# Reshaping a minibinder against an Immunity protein 30 domain

The binder covered a mostly helical surface of a Psychrobacter Immunity protein 30 domain-containing protein, where nonpolar side chains mingled with serines and acidic residues. The minibinder, 64 residues long, met this surface with its helices 1 and 3. All structures and binding changes described here were computed, not measured.

Target sequence: MTHIADKLDKASSLIEISEFSSAFNLLNEIIIDAEANKEEVADAINLKGLIVAMYCPNITEYDEDETGLKYFIKAFDYNPYELGVLFNILSSFDDLDMRQAYTRNNKHMFIRAYEILKNELFDSLDDEMKEQLVNQTNQYHEFKKQLSAKPS

Starting binder: RKRIFFFWTWLKFKLKGKFTEEVEEEFEKFKEESEDLDDEEFFELMREFMEKVREILEEEERRR

Folding the sequences together gives this model.
Amino acid sequence: MTHIADKLDKASSLIEISEFSSAFNLLNEIIIDAEANKEEVADAINLKGLIVAMYCPNITEYDEDETGLKYFIKAFDYNPYELGVLFNILSSFDDLDMRQAYTRNNKHMFIRAYEILKNELFDSLDDEMKEQLVNQTNQYHEFKKQLSAKPS
Amino acid sequence: RKRIFFFWTWLKFKLKGKFTEEVEEEFEKFKEESEDLDDEEFFELMREFMEKVREILEEEERRR
């Protein structure tokens, strides 16, 4: 087990016990570590997004304009086939999220995450994950319609 | 709050095949109990739930 894998395990343990500021700082160390590969960096960024998305109050480096979605999109850039990241993107577009301009400007990321899960990764999903994806079908079609009708 | 969906996603992939029926039962109790909690109350209950999960997994490991 590498020191990056050890740090990822430790960050997860800190999340379990609600030590979010410590977890956030440890994840930052992973992201800048020269030995971290793209998958490990994506995992670290995704966990930062998880902490932000749950509105954790103990993070000293939390920007008031940052959203979980920003982190999930960054994680996607490093590893677009990480199931947790893809589902976190899908979960970032409820009615309250859509009040934010950043979220409304990134509907294409919802579409991309849905299509990867449906068209490329569907056979790797268990029944519960498939149900979660199917529940997003109406929103997927609505976003596709909206972006197709939008004058550029 | 949608916090529960982000937590479920993380837990599902953290536990992988260890997300058993017994863990799922405890998660459904947590989900129901956490529905109207503020942030502090939610995270306190989350810690209690994770402790229960740890106990379940330790007991299953002893059975192996």

Each variant carried substitutions in the binder and was compared with the template, the best design up to that point.

## The middle of helix 1

The binder bearing arginine in place of Lys12 and asparagine in place of Phe13 underperformed the template in the predictions. Arginine kept the salt bridge to target Asp126 but not the one to Glu128. Phe13 had rested on target Leu83, Gly84 and Met129, whereas the small, polar asparagine only grazed Glu82. Either loss could have mattered.

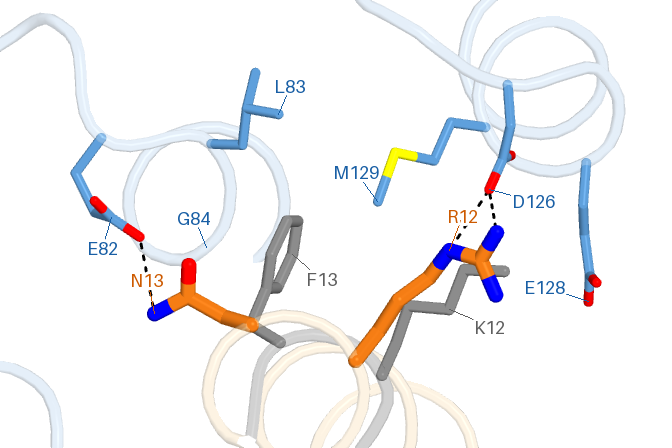
Arg12 and Asn13 near target Leu83, Asp126 and Glu128, with old side chains gray, new ones orange and target residues blue. Dashes in these pictures mark polar contacts in a single prediction; a bond that most other predictions lack is treated as absent in the text.

The variant with phenylalanine in place of Trp10 was expected to bind more tightly, and it became the template. The smaller ring kept tryptophan's contacts with target Ser12, Ile15, Glu16 and Leu50 and also reached Leu47. Nearby, binder Phe6 met target Leu50, and binder Thr9 left target Gly84 to hydrogen-bond with Asn88. A compact, wholly nonpolar ring probably let the helix settle better.

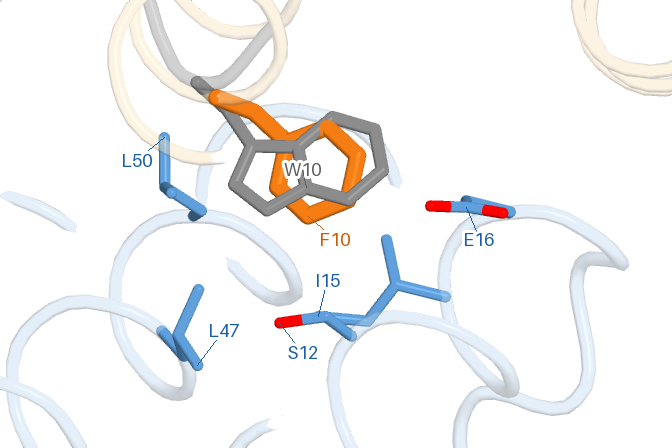
Phenylalanine at position 10 among target Ser12, Ile15, Glu16, Leu47 and Leu50.

## Helix 3 and its partners on helix 1

With tyrosine in place of Arg47 and arginine in place of Met50, predicted binding was sharply reduced. In the template, Arg47 lay against target Ile17 and hydrogen-bonded to Ser18, while Met50 leaned on target Glu16. The variant could not be placed reliably, so its own contacts were unknown.

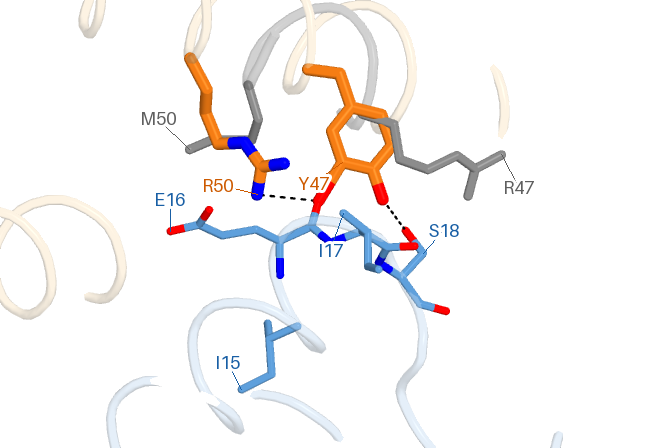
Tyr47 and Arg50 beside target residues Ile15 to Ser18.

Isoleucine in place of Thr9, together with tyrosine in place of Phe43, appeared to leave modelled binding about the same, and the template stayed. Isoleucine, lacking a hydroxyl, gave up the hydrogen bond to target Asn88 but lay against Phe87 and Asn88. Tyrosine kept the ring contacts with target Phe20 and Tyr55, added Ser18 and hydrogen-bonded to the Met54 backbone. Gains and losses may have cancelled.

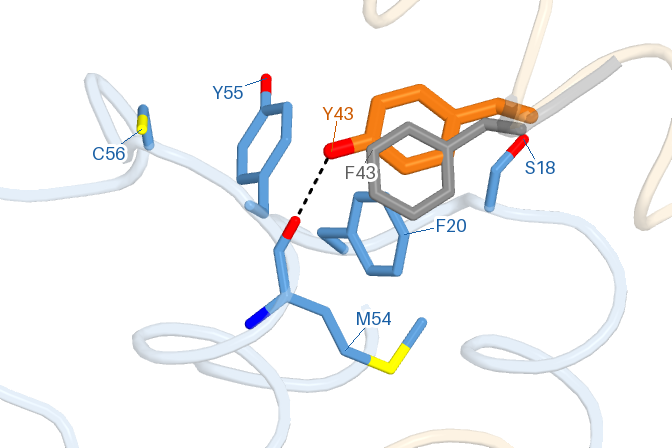
Tyrosine at position 43 with target Ser18, Phe20, Met54 and Tyr55.

The binder bearing tyrosine in place of Arg3 was predicted to fall far below the template. Both side chains, near the start of helix 1, touched target Met54, so the contacts did not explain the drop. Losing a positive charge near a partly acidic surface was one possibility.

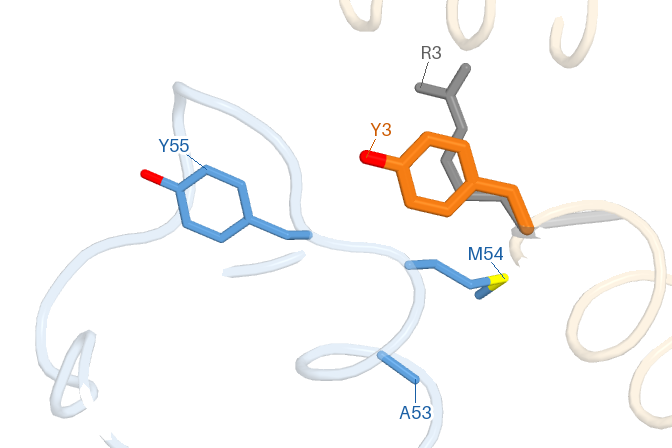
Tyrosine at position 3 next to target Ala53, Met54 and Tyr55.

A variant with serine in place of Thr9, isoleucine in place of Phe43 and valine in place of Arg54 was expected to bind far less tightly. No dependable arrangement of the complex emerged. Thr9 had engaged target Asn88, and binder Arg54 had no stable partner. Removing the flat Phe43 ring from target Phe20, Met54 and Tyr55 was a plausible cause, though untested alone.

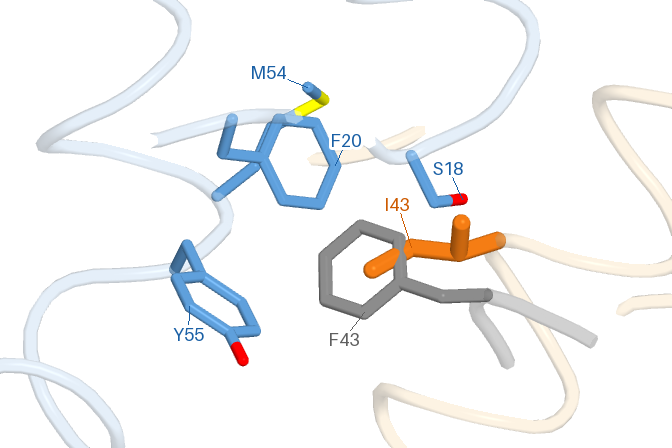
Isoleucine at position 43 facing target Phe20, Met54 and Tyr55.

Following the introduction of aspartate in place of Phe10 and methionine in place of Phe43, computed binding fell steeply. The binder's position became uncertain. Both contact helices had lost an aromatic ring, and in the template's arrangement aspartate would have put a negative charge among target Ile15, Leu47 and Leu50, close to acidic Glu16.

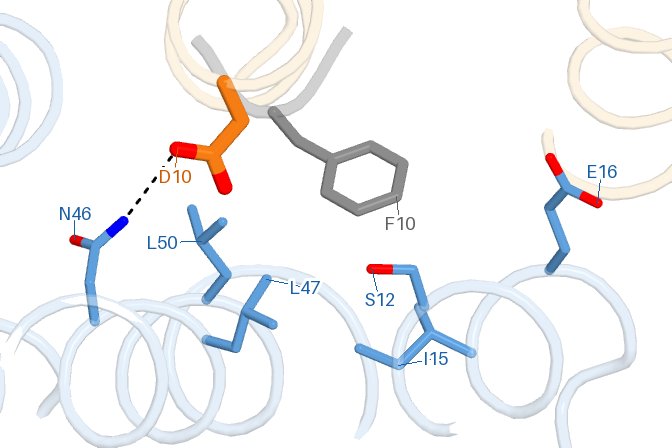
Aspartate at position 10 amid target Ile15, Glu16, Leu47 and Leu50.

## The flanks of the contact helices

Lysine in place of Trp8 appeared to have little effect on predicted binding and was not kept. Tryptophan had hydrogen-bonded to target Glu128 and covered Met129 and Gln132. Lysine formed a salt bridge with Glu128 instead, while binder Lys2 gained one with target Asp94 and binder Thr9 lost hold of target Asn88. Charge pairing seemingly made up for lost packing.

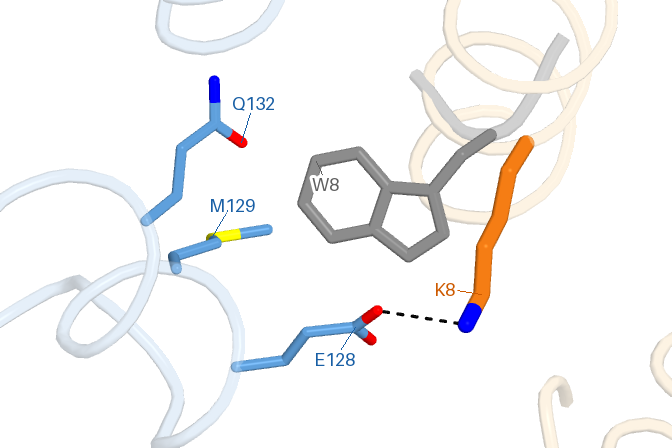
Lysine at position 8 with target Glu128, Met129 and Gln132.

The binder bearing asparagine in place of Phe5 performed like the template in the model, so Phe5 remained. This helix 1 ring had merely brushed target Ser91 and Gln132, and asparagine brushed Ser91. There was apparently little contact to lose.

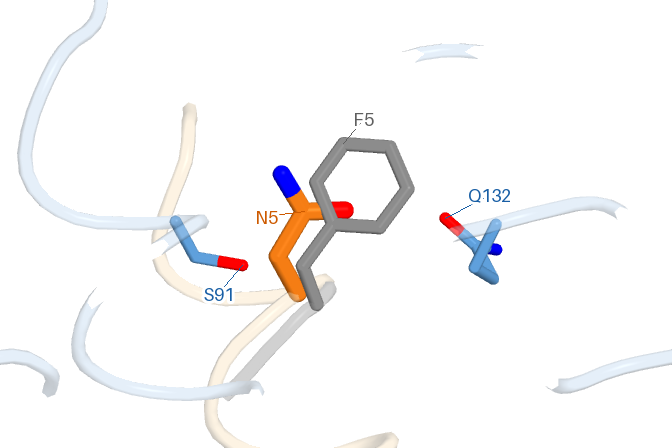
Asparagine at position 5 near target Ser91 and Gln132.

The variant with leucine in place of both Phe43 and Arg47, and isoleucine in place of Met50, was expected to bind much more weakly. It found no convincing position on the target. Aliphatic side chains could reproduce neither the ring against target Phe20 and Tyr55 nor the hydrogen bond to Ser18, which suggested that helix 3 needed more than a greasy face.

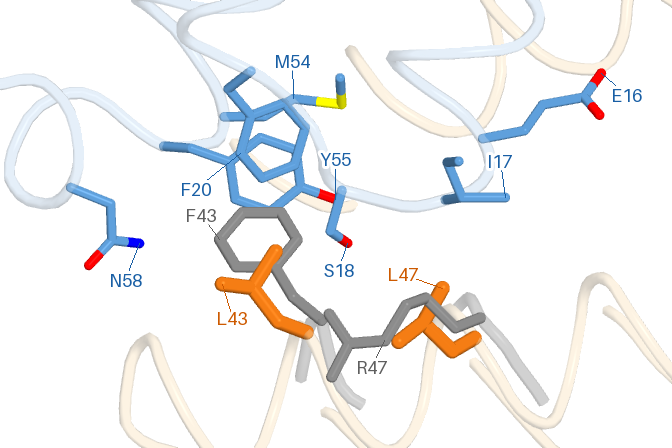
Leu43 and Leu47 opposite target Ile17, Ser18, Phe20 and Tyr55.

With tyrosine in place of Lys14, modelled binding was reduced. In this template, the helix 1 lysine only skimmed target Ser12. Tyrosine reached further, hydrogen-bonding to target Asp43 and Asn46 and lying on Leu47 and Leu50. However, binder Lys2 lost its salt bridge to target Asp97, and binder Phe43 and Met46 lost contact with target Met54 and Glu16, respectively. The local gain may have unsettled the wider interface.

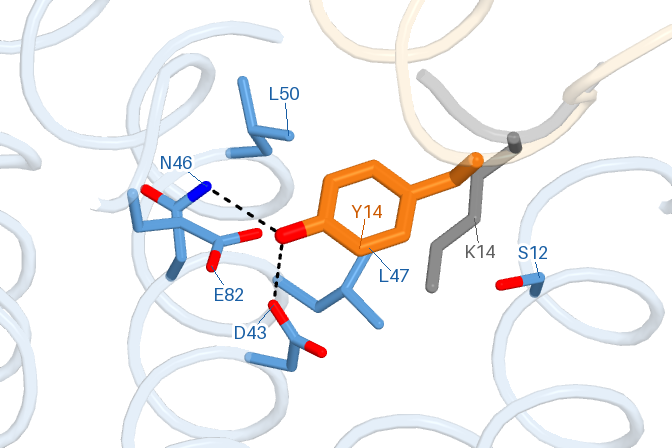
Tyrosine at position 14 with target Ser12, Asp43, Asn46, Leu47 and Leu50.

## The start of helix 1 and outlying positions

Methionine in place of Arg3 appeared to impair predicted binding. It still touched target Met54, and binder Phe13 even gained contact with target Phe87. As with tyrosine, the contacts offered no explanation, but the result suggested that arginine's charged tip mattered as well as its stalk.

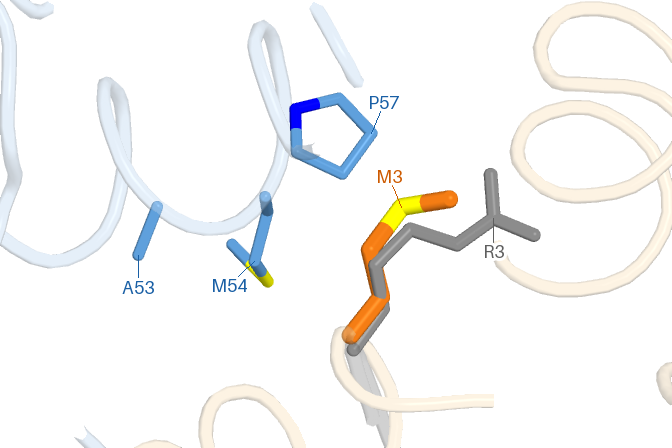
Methionine at position 3 beside target Ala53, Met54 and Pro57.

The binder bearing threonine in place of Glu24 was computed to perform about as well as the template and was set aside. This helix 2 glutamate had sat near the like-charged target Glu128, whereas threonine made no lasting contact. Any repulsion was probably mild.

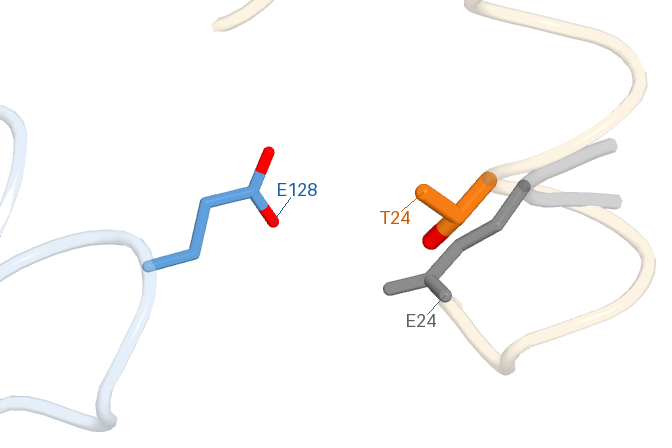
Threonine at position 24 and target Glu128.

The variant with phenylalanine in place of Arg3 and tyrosine in place of Phe6 was expected to bind less tightly. Phe3 added target Ala53 to the Met54 contact. Tyr6 retained the ring's seat among target Leu50, Ala53, Phe72, Asn88 and Ser91, and its hydroxyl bonded to Ser92 and the Ser91 backbone. Given the earlier results at position 3, losing arginine probably outweighed these additions.

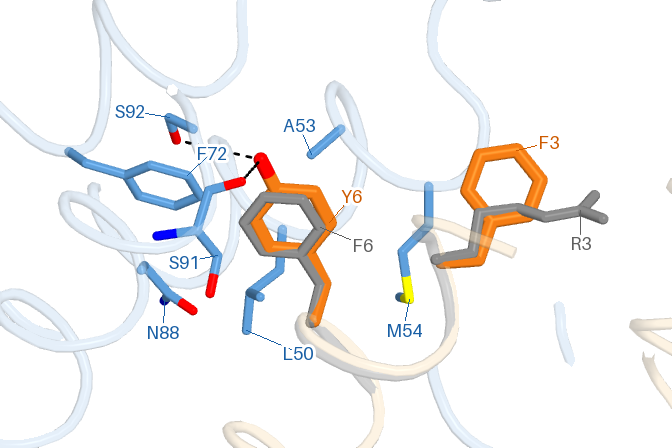
Phe3 and Tyr6 with target Ala53, Met54, Phe72, Ser91 and Ser92.

Following the introduction of serine in place of Arg3 and alanine in place of Asp39, predicted binding was greatly reduced. The complex could not be modelled with confidence. Asp39, on helix 3, had scarcely reached target Tyr55, so suspicion again fell on removing Arg3 from its place against target Met54.

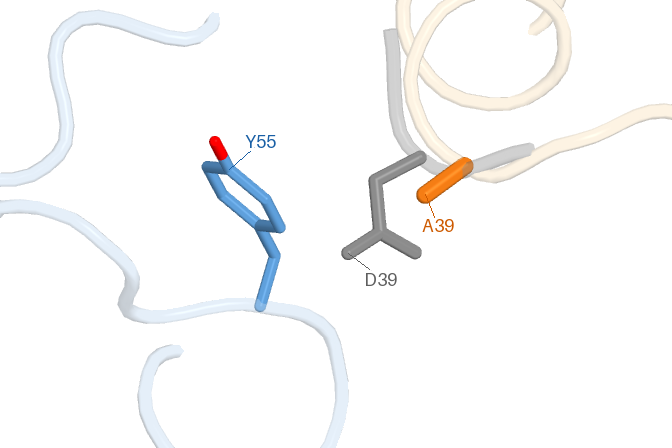
Alanine at position 39 near target Tyr55, with the variant laid onto the template's pose.

## Across the face of helices 1 and 3

Isoleucine in place of Phe13, with tyrosine in place of Met46, appeared to improve modelled binding, and this variant became the template. Isoleucine stayed on target Leu83 but let go of Gly84. Met46 had touched target Glu16, whereas tyrosine spread over Phe20 and Met54 and hydrogen-bonded to the Ile15 backbone. Binder Arg3 also gained a hydrogen bond to the target Met54 backbone, although binder Trp8 and Thr9 lost theirs to the target. Tyrosine's mix of ring and hydroxyl looked well suited here, but neither substitution was tested alone.

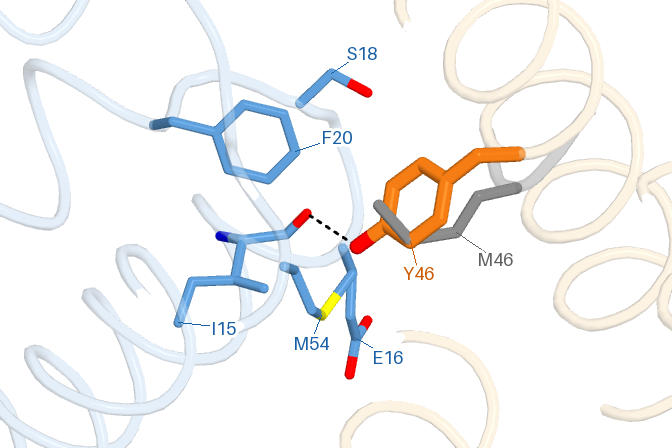
Tyrosine at position 46 with target Ile15, Glu16, Phe20 and Met54.

The binder bearing leucine in place of Phe10, tyrosine in place of Phe43 and asparagine in place of Arg47 badly underperformed the new template in the predictions. Its placement was unreliable. Tyr43 had been tolerated in an earlier template, making the loss of the ring near target Leu47 and Leu50, or of arginine's reach to target Ser18, the likelier cause.

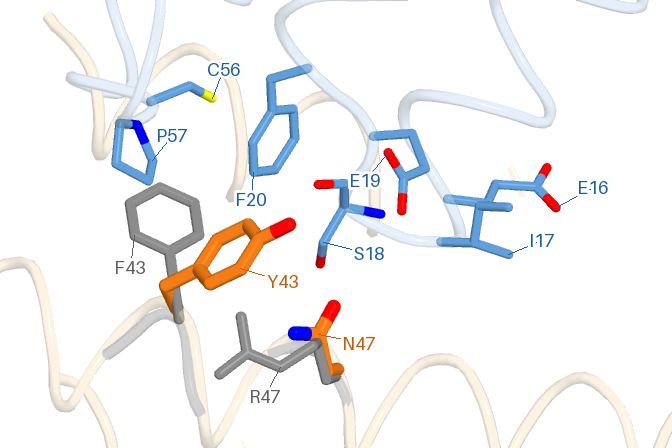
Tyr43 and Asn47 near target Ser18, Phe20, Cys56 and Pro57, with the variant laid onto the template's pose.

The variant with tyrosine in place of Phe6, arginine in place of Lys14 and glutamine in place of Glu24 was expected to bind more tightly, and it took over as the template. Tyr6 again added hydrogen bonds to target Ser92 and the Ser91 backbone, now with Arg3 intact. Lys14 had by then paired with target Glu16; arginine's broader charged group kept that salt bridge, added one to Asp9, and hydrogen-bonded to Ser13 and the Asp9 backbone. Gln24 removed the like charge near target Glu128. The credit could not be divided, though the earlier threonine result suggested a minor role for position 24.

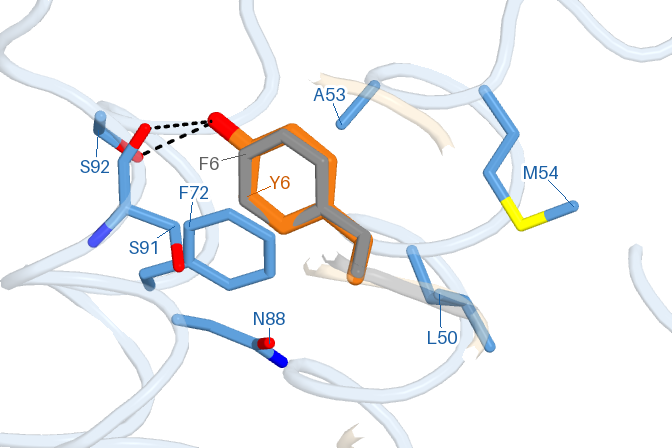
Tyrosine at position 6 among target Ala53, Phe72, Asn88, Ser91 and Ser92.

With arginine in place of Lys2, lysine in place of Asp39 and alanine in place of Arg47, computed binding dropped severely. No trustworthy complex was obtained. Arginine preserved the charge that had paired Lys2 with target Asp97, and Asp39 had been peripheral, so stripping Arg47 away from target Ser18 seemed the most likely cause.

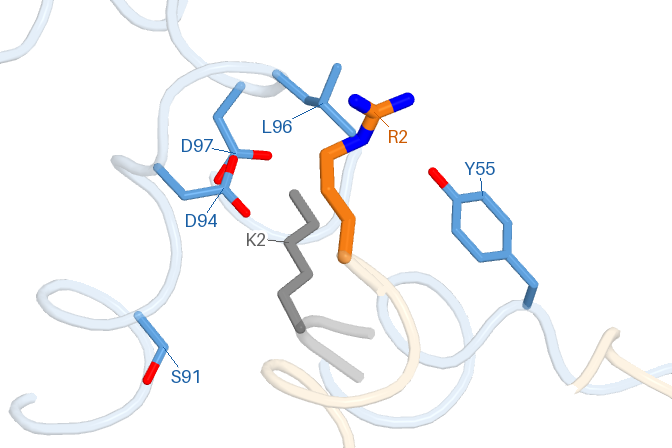
Arginine at position 2 near target Asp94 and Asp97, with the variant laid onto the template's pose.

## What this surface wants

The best design carried Tyr6, Phe10, Ile13, Arg14, Gln24 and Tyr46, and was predicted to bind far better than the starting binder, with a confidently modelled interface.

Final binder: RKRIFYFWTFLKIRLKGKFTEEVQEEFEKFKEESEDLDDEEFFELYREFMEKVREILEEEERRR

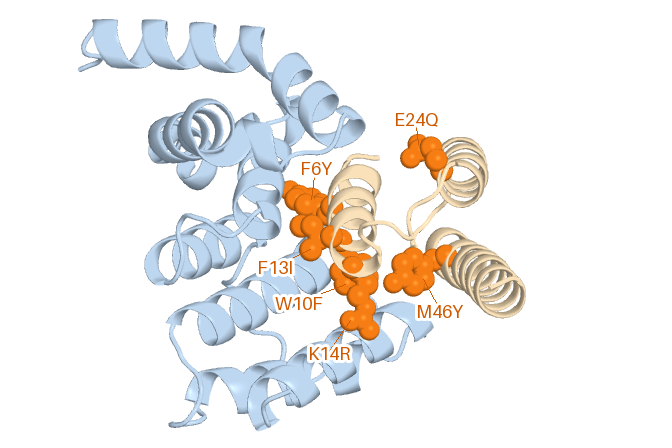
The final complex, with the target pale blue, the binder pale orange and side chains that differ from the start as orange spheres.

The predictions favored aromatic rings at the heart of the interface. On helix 1, phenylalanine at position 10 suited target Ile15, Leu47 and Leu50 better than tryptophan, the only gain traced to a single substitution. On helix 3, they favored rings at positions 43 and 46 over target Phe20 and Met54. Tyrosines at 6 and 46, each offering its hydroxyl to the target backbone, and a nonpolar residue at 13 against target Leu83 were supported only in combinations.

Around this core, the favored design placed positive charges opposite target acids: Lys2 by Asp97, Lys12 by Asp126 and Glu128, and Arg14 by Asp9 and Glu16. Binder positions 5, 8 and 24 tolerated the polar replacements tried.

The predictions argued against replacing Arg3, even with residues that preserved its packing, and against tyrosine at 14. Every variant that removed Arg47, or the ring at 10 or 43, also fared far worse, although always alongside other substitutions. Added contacts were not enough in themselves: the predictions favored those that left the existing rings and arginines in place.